# A minibinder on the helical face of an Hpt domain

The binder covers a helical surface of an Hpt domain-containing protein from Pseudomonadota, where exposed leucines and phenylalanines lie between a run of acidic residues and a polar edge.

Target sequence: MIDLARLGELREEVGSDDLVEAVELFCNEVEETLARIRSEDAGVTIEDFHFLKGSALNIGLSDVGRLCQEAEHEVRDGSLGGLAIQEIEKAFSDSRMALVTELARLNVTGR

Starting binder, 89 residues: SVEEKPEIVRELRRELQREHSDDYSLILLGKKKKDENGETYYRILAYVREIDPEDPENATVYYEAANVPEEEVDEKVDEYIALMRELVQ

Predicted complex (target, then binder):
């Protein structure tokens, strides 16, 4: 669900003052990419899922990252299921709720 | 002024991120801030995380941040974009 060790590592790397904005950058990338993929397409690409995976894992969204990696393989194999995007969107929504809680905890412990 | 075109900065960072998504994670942020006197300044941050694809648990991080007045924002952003391009070569 959430890789707390990775989130703590990011906090150490960018500092508490910038952590929220850094997390928001990657969350916005995930949201924007999913919206583009969902809106139609003539085809989702391997690069889209690869980009989603990287963005998710940067902020510790390990369930999202795993689903994106599975979807990347399924695109490569021509077997991407019709519900793959919905599964990723749900995992992101659930993980984002947990992420907000963890960001609040990290800010309180240091400030 | 650069604060009127933050979308251009985000797009430049995103394009660079897509070109190097296998091996790098890139953050480029600019945020308008107020000091204790209410005066506006900007915090500009650049972050590059390099991942060895043969050892994914081993990452090297480069991090720079600066607080600058509005008139220095364009120069700092250009400096940080150039730094990121050099680091990902």
């Amino acid at each position: 669900m959430i890789d707390l060790a990775r989130l703590g590592e990011l906090r150490e790397e960018v500092g508490s003052d910038d952590l929220v904005e850094a997390v928001e950058l990657f969350c916005n990338e995930v949201e924007e990419t999913l919206a583009r993929i969902r809106s139609e397409d003539a085809g989702v690409t391997i690069e889209d899922f690869h980009f989603l995976k990287g963005s998710a894992l940067n902020i510790g969204l390990s369930d999202v990252g795993r689903l994106c990696q599975e979807a990347e393989h399924e695109v490569r194999d021509g077997s991407l299921g019709g519900l793959a995007i919905q599964e990723i969107e749900k995992a992101f929504s659930d993980s984002r709720m947990a992420l907000v809680t963890e960001l609040a905890r990290l800010n309180v412990t240091g400030r | 002024s650069v604060e009127e075109k933050p979308e251009i900065v985000r797009e430049l960072r995103r394009e660079l991120q897509r070109e190097h998504s296998d091996d790098y994670s890139l953050i480029l942020l600019g945020k308008k801030k107020k000091d204790e006197n209410g005066e506006t300044y900007y915090r500009i941050l650049a972050y590059v995380r390099e991942i060895d694809p043969e050892d994914p648990e081993n990452a090297t991080v480069y991090y720079e941040a600066a607080n600058v007045p509005e008139e220095e924002v364009d120069e700092k952003v250009d400096e940080y974009i150039a730094l990121m391009r050099e680091l990902v070569q």

All structures and binding effects described here are computed, and none is measured in a laboratory.

Binder helix 1 lies across target L25, E29, H50 and F51. Beside it, three binder strands cover the target from R6 to F26 and reach N58. Each mutant is made from, and compared with, the best design so far, called the reference.

## 1. R to F at position 14, R to H at position 49

This mutant is far inferior by the score. In the reference, binder R14 on helix 1 pairs with target E32 and rests on F51, while binder R49 on strand 2 pairs with target E9. The mutant cannot be placed reliably. Losing both salt bridges may be the reason, but neither swap is isolated.

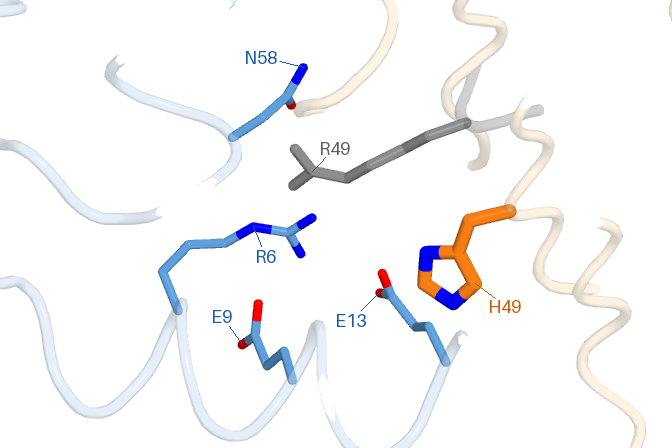
R to H at position 49, with the old side chain gray, the new one orange, and target R6, E9, E13 and N58 blue. Here and below, any dashes link polar atoms that lie close in one sampled model; only those that persist from model to model count as bonds in the text.

## 2. R to F at position 14, R to W at position 49

The result is again a large predicted loss, with no dependable binding geometry. Tryptophan cannot replace the salt bridge to target E9, though the swap at position 14 could account for both outcomes by itself.

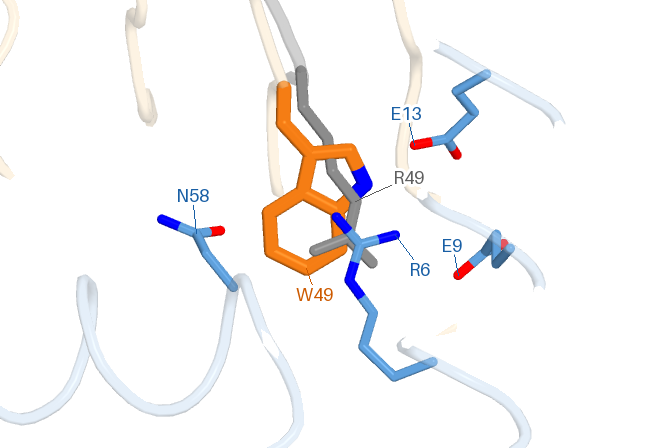
R to W at position 49, overlaid on the earlier pose, with target R6, E9, E13 and N58.

## 3. I to S at position 81

This swap gives a predicted gain and enters the reference. Position 81 is on binder helix 2, where neither side chain keeps contact with the target. Elsewhere, binder R13 reaches target F26, binder S25 adds a hydrogen bond to target R6, and binder D22 trades its bond to target H50 for a salt bridge with K53. Binder R18 leaves target F51 and the like-charged R36. The effect appears indirect, and the contacts do not show how it arises.

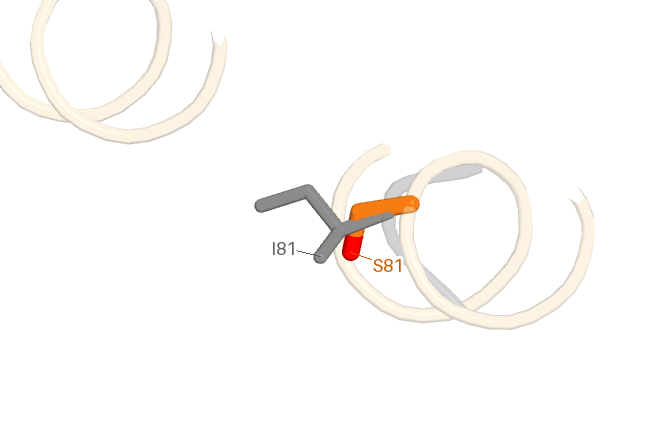
I to S at position 81, with the old binder overlaid on the new pose and no target residue near enough to draw.

## 4. S to Y at position 25

By the score, the mutant is far inferior. Binder S25 on strand 1 hydrogen-bonds to target R6 and N58. Tyrosine makes neither bond and instead lies against target G54 and N58, suggesting that this polar edge suits a short hydroxyl side chain better than a bulky ring.

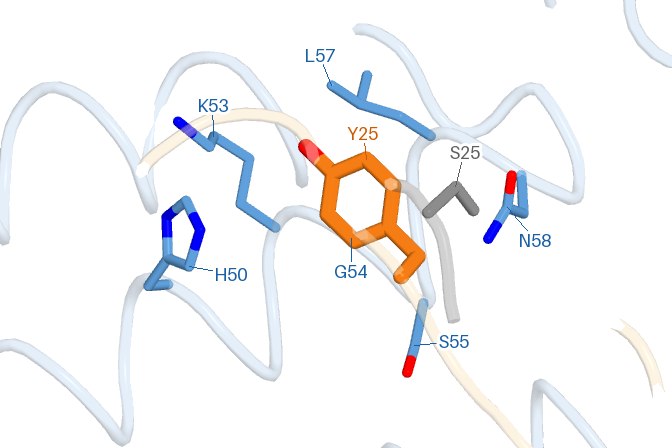
S to Y at position 25, with the old binder overlaid on the new pose, near target H50, K53, G54 and N58.

## 5. I to V at position 27, Y to K at position 63

Together these swaps bring a large predicted loss. Binder I27 on strand 1 touches target L10 and F26, whereas the shorter valine reaches only F26. On strand 3, lysine still touches target V14 but lacks tyrosine's hydrogen bonds to D18 and the V14 backbone. The binder also shifts, and either swap could be responsible.

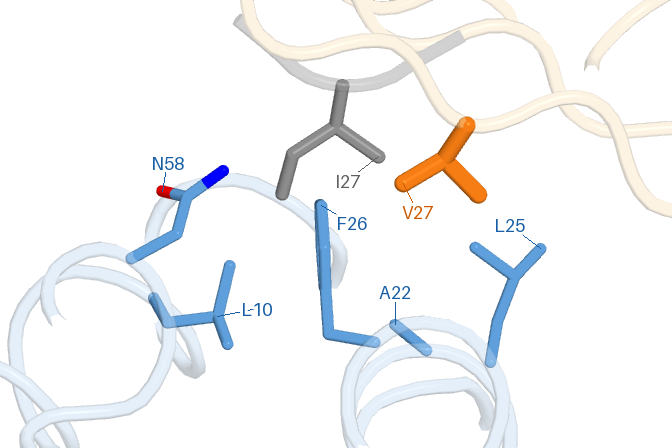
I to V at position 27, with target L10, A22, L25, F26 and N58.

## 6. D to A at position 22, S to A at position 25

The double alanine mutant is far inferior by the score. Binder helix 1 loses the salt bridge from D22 to target K53, and binder A25 merely touches target N58, where serine bonds to both R6 and N58. The binder moves, also losing the bond from its L26 backbone to target N58. These polar links probably help hold it in register, though their separate contributions are unknown.

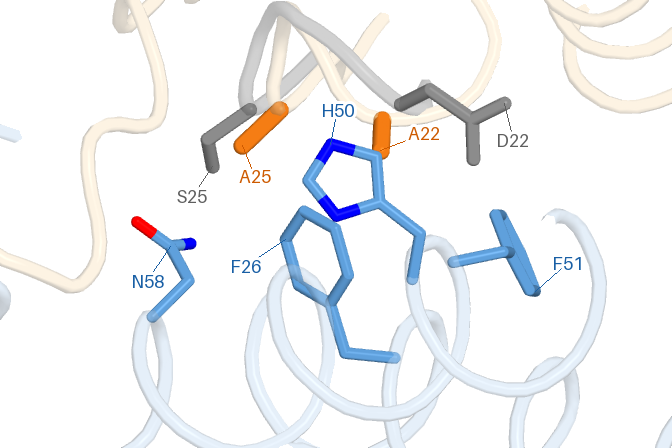
D to A at position 22 and S to A at position 25, with the old binder overlaid on the new pose, near target F26, H50, F51 and N58.

## 7. E to F at position 64

A large predicted loss follows. Neither side chain at this strand 3 position engages the target steadily, yet the binder shifts and helix 1 loses contacts with target F26, H50 and F51. Nothing in the local contacts explains why.

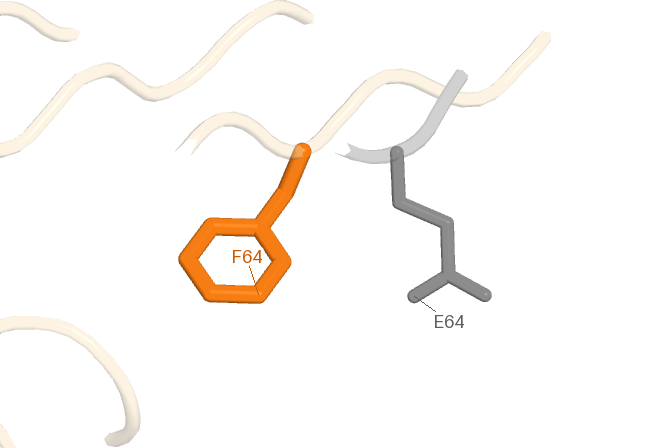
E to F at position 64, with no target residue near enough to draw.

## 8. A to E at position 66

The score rates this mutant far inferior. Binder A66, also on strand 3, has no lasting target contact, and with glutamate the arrangement of the complex becomes uncertain. A larger, charged side chain might disturb the binder's own fold, but the contacts offer no explanation.

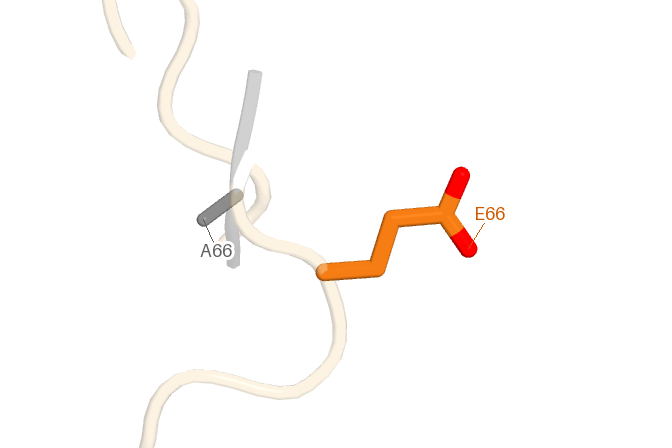
A to E at position 66, with no target residue in drawing range.

## 9. Y to N at position 47

Here the predicted loss is large. Binder Y47 on strand 2 nestles among target R6, L10, E13 and V14 and hydrogen-bonds to R6 and E13. The mutant has no reliable docking position. Asparagine can form hydrogen bonds, but presumably lacks the reach and broad ring surface that let tyrosine fill this site.

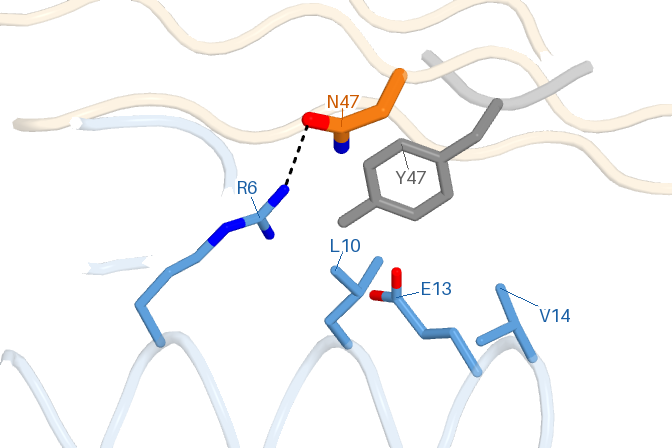
Y to N at position 47, with target R6, L10, E13 and V14.

## 10. R to F at position 10

This swap leaves the design far inferior by the score. In the reference, binder R10 on helix 1 forms salt bridges with target E29 and E32. Phenylalanine finds no steady partner, and as the binder moves, its R13 and R14 come away from target F26 and F51. Positive charge here likely tethers the helix to the acidic patch.

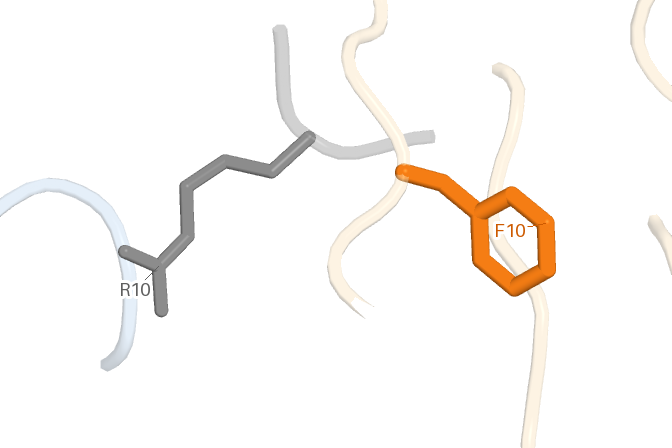
R to F at position 10, with the old binder overlaid on the new pose and no target residue near enough to draw.

## 11. Q to M at position 17

The mutant is superior by the score and becomes the reference. Binder Q17 on helix 1 touches target F51 and hydrogen-bonds to S55. Methionine gives up that bond but fits against target F26, F51, G54 and S55. A flexible, nonpolar chain seems to suit the two aromatic rings better than an amide does. Binder R18 also gains contact with target E47.

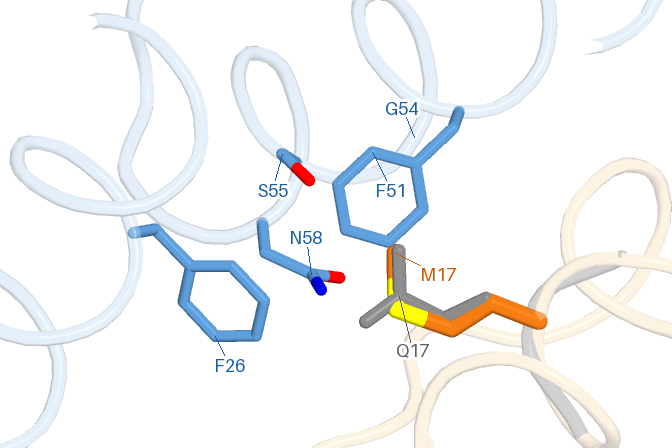
Q to M at position 17, with target F26, F51, G54, S55 and N58.

## 12. R to Q at position 14

Glutamine produces a large predicted loss. In this reference, binder R14 pairs with target E29 and leans on F51, and the shorter, neutral side chain does neither. The binder shifts, drawing its R13 and M17 off target F26. Arginine appears to supply both charge and packing, which also fits mutants 1 and 2.

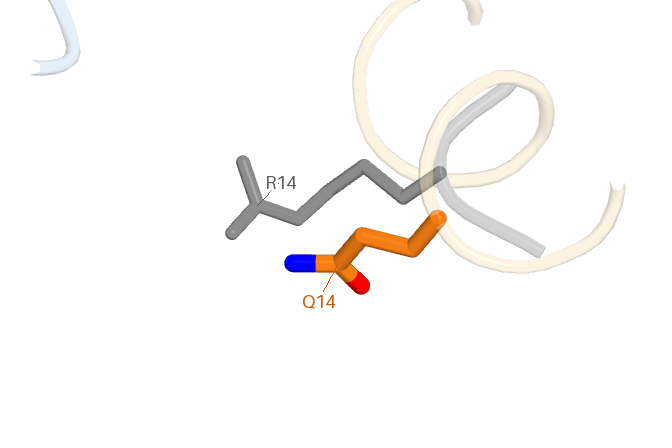
R to Q at position 14, with the old binder overlaid on the new pose and no target residue in drawing range.

## 13. L to F at position 45

This design is far inferior to the reference by the score. Binder L45 on strand 2 rests on target D18, whereas phenylalanine meets E21 and L25. The binder settles differently, and helix 1 loses packing against target L25 and F26 and a salt bridge to E29. The ring may be too bulky for the sheet and helix to stay seated together.

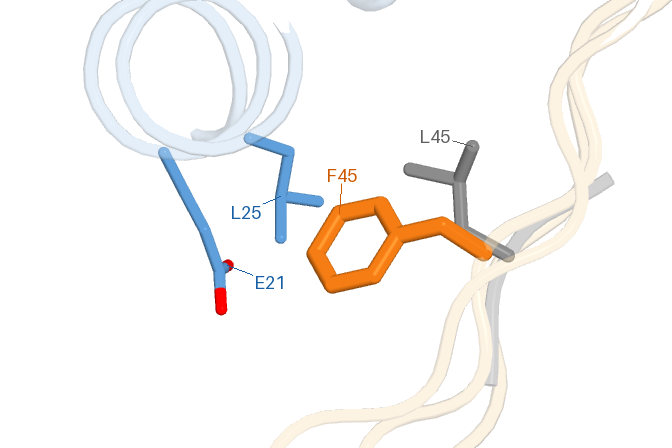
L to F at position 45, with the old binder overlaid on the new pose, near target E21 and L25.

## 14. L to I at position 45, R to K at position 49

The pair yields a predicted gain, and both swaps are carried forward. Binder I45 keeps the contact with target D18 and adds E21. Binder K49 retains the salt bridges that arginine makes with target E9 and E13 in the reference, without sitting close to the positive R6. Binder R10 loses its bridge to target E32, and binder R18 its contact with target E47. Better packing, less repulsion or both could explain the gain.

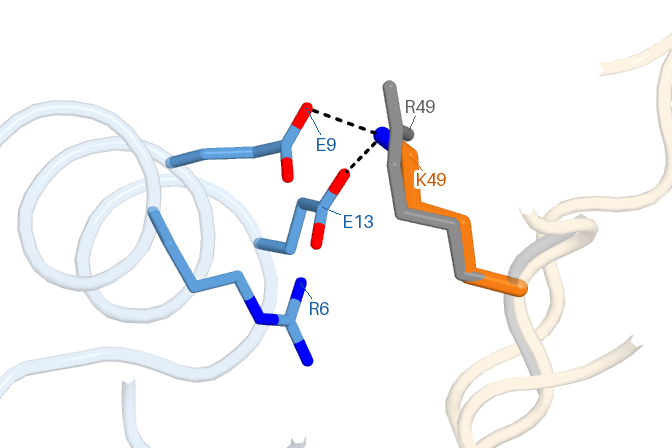
R to K at position 49, with target R6, E9 and E13.

## 15. S to E at position 21

The outcome is a large predicted loss. Binder S21 on helix 1 hydrogen-bonds to target H50, which glutamate only grazes. The binder is displaced, with its R13 leaving target L25 and F26 for F51. Glutamate is probably too long to reproduce serine's close bond.

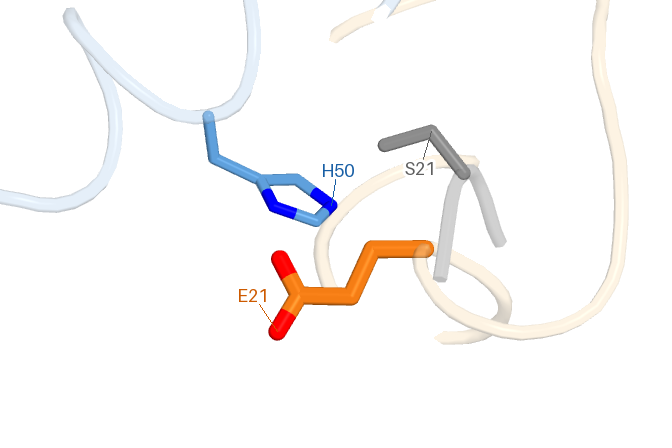
S to E at position 21, with the old binder overlaid on the new pose, beside target H50.

## 16. R to E at position 10

The charge reversal is far inferior by the score. Binder R10 only brushes target E29 in this reference, yet the mutant cannot be docked with confidence. Repulsion from target E29 and E32 is a plausible cause and, with mutant 10, suggests that positive charge matters here even when direct contact is slight.

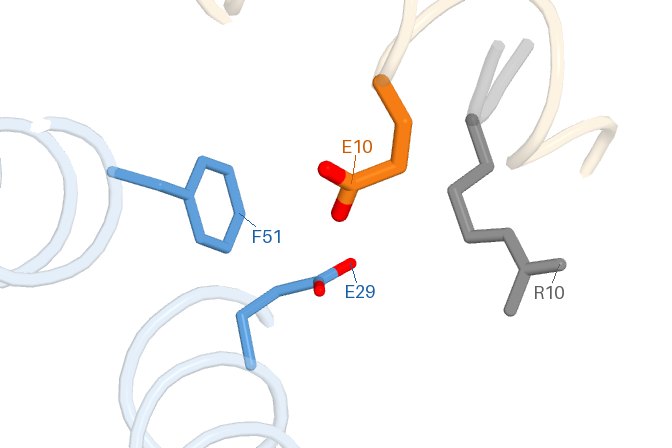
R to E at position 10, overlaid on the earlier pose, with target E29 and F51.

## What this target wants from a binder

The best design is mutant 14, far superior to the start by the score and with a confidently modelled interface. It carries Q to M at position 17, L to I at position 45, R to K at position 49 and I to S at position 81.

Final sequence: SVEEKPEIVRELRRELMREHSDDYSLILLGKKKKDENGETYYRIIAYVKEIDPEDPENATVYYEAANVPEEEVDEKVDEYSALMRELVQ

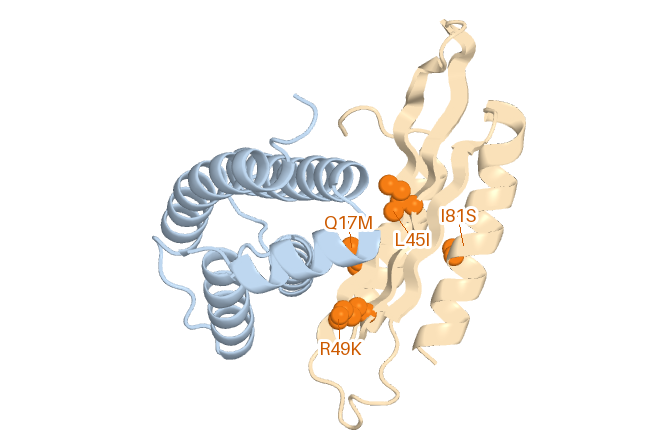
The final complex, with the target pale blue, the binder pale orange and side chains that differ from the start as orange spheres.

At the centre, the predictions favor well-fitted nonpolar side chains: binder M17 against target F26 and F51, and probably binder I27 against target L10 and F26. Binder Y47 combines ring packing with hydrogen bonds to target R6 and E13. Binder Y63 plays a similar part at target V14 and D18, although it is never changed alone.

Around that centre, they favor positive charge facing the acidic stretch, with binder R10, R13 and R14 near target E29 and binder K49 at target E9 and E13. The benefit of K49 is seen only together with I45. At the polar edge they favor short hydrogen-bonding side chains, binder S21 for target H50 and binder S25 for target R6 and N58, with binder D22 pairing with target K53.

The predictions disfavor removing the positive charge at binder position 10 or 14, shrinking Y47, placing aromatic rings at 25 or 45, and putting glutamate at 21. Positions without steady target contact also need care: the models favor serine at 81 but strongly disfavor phenylalanine at 64 and glutamate at 66.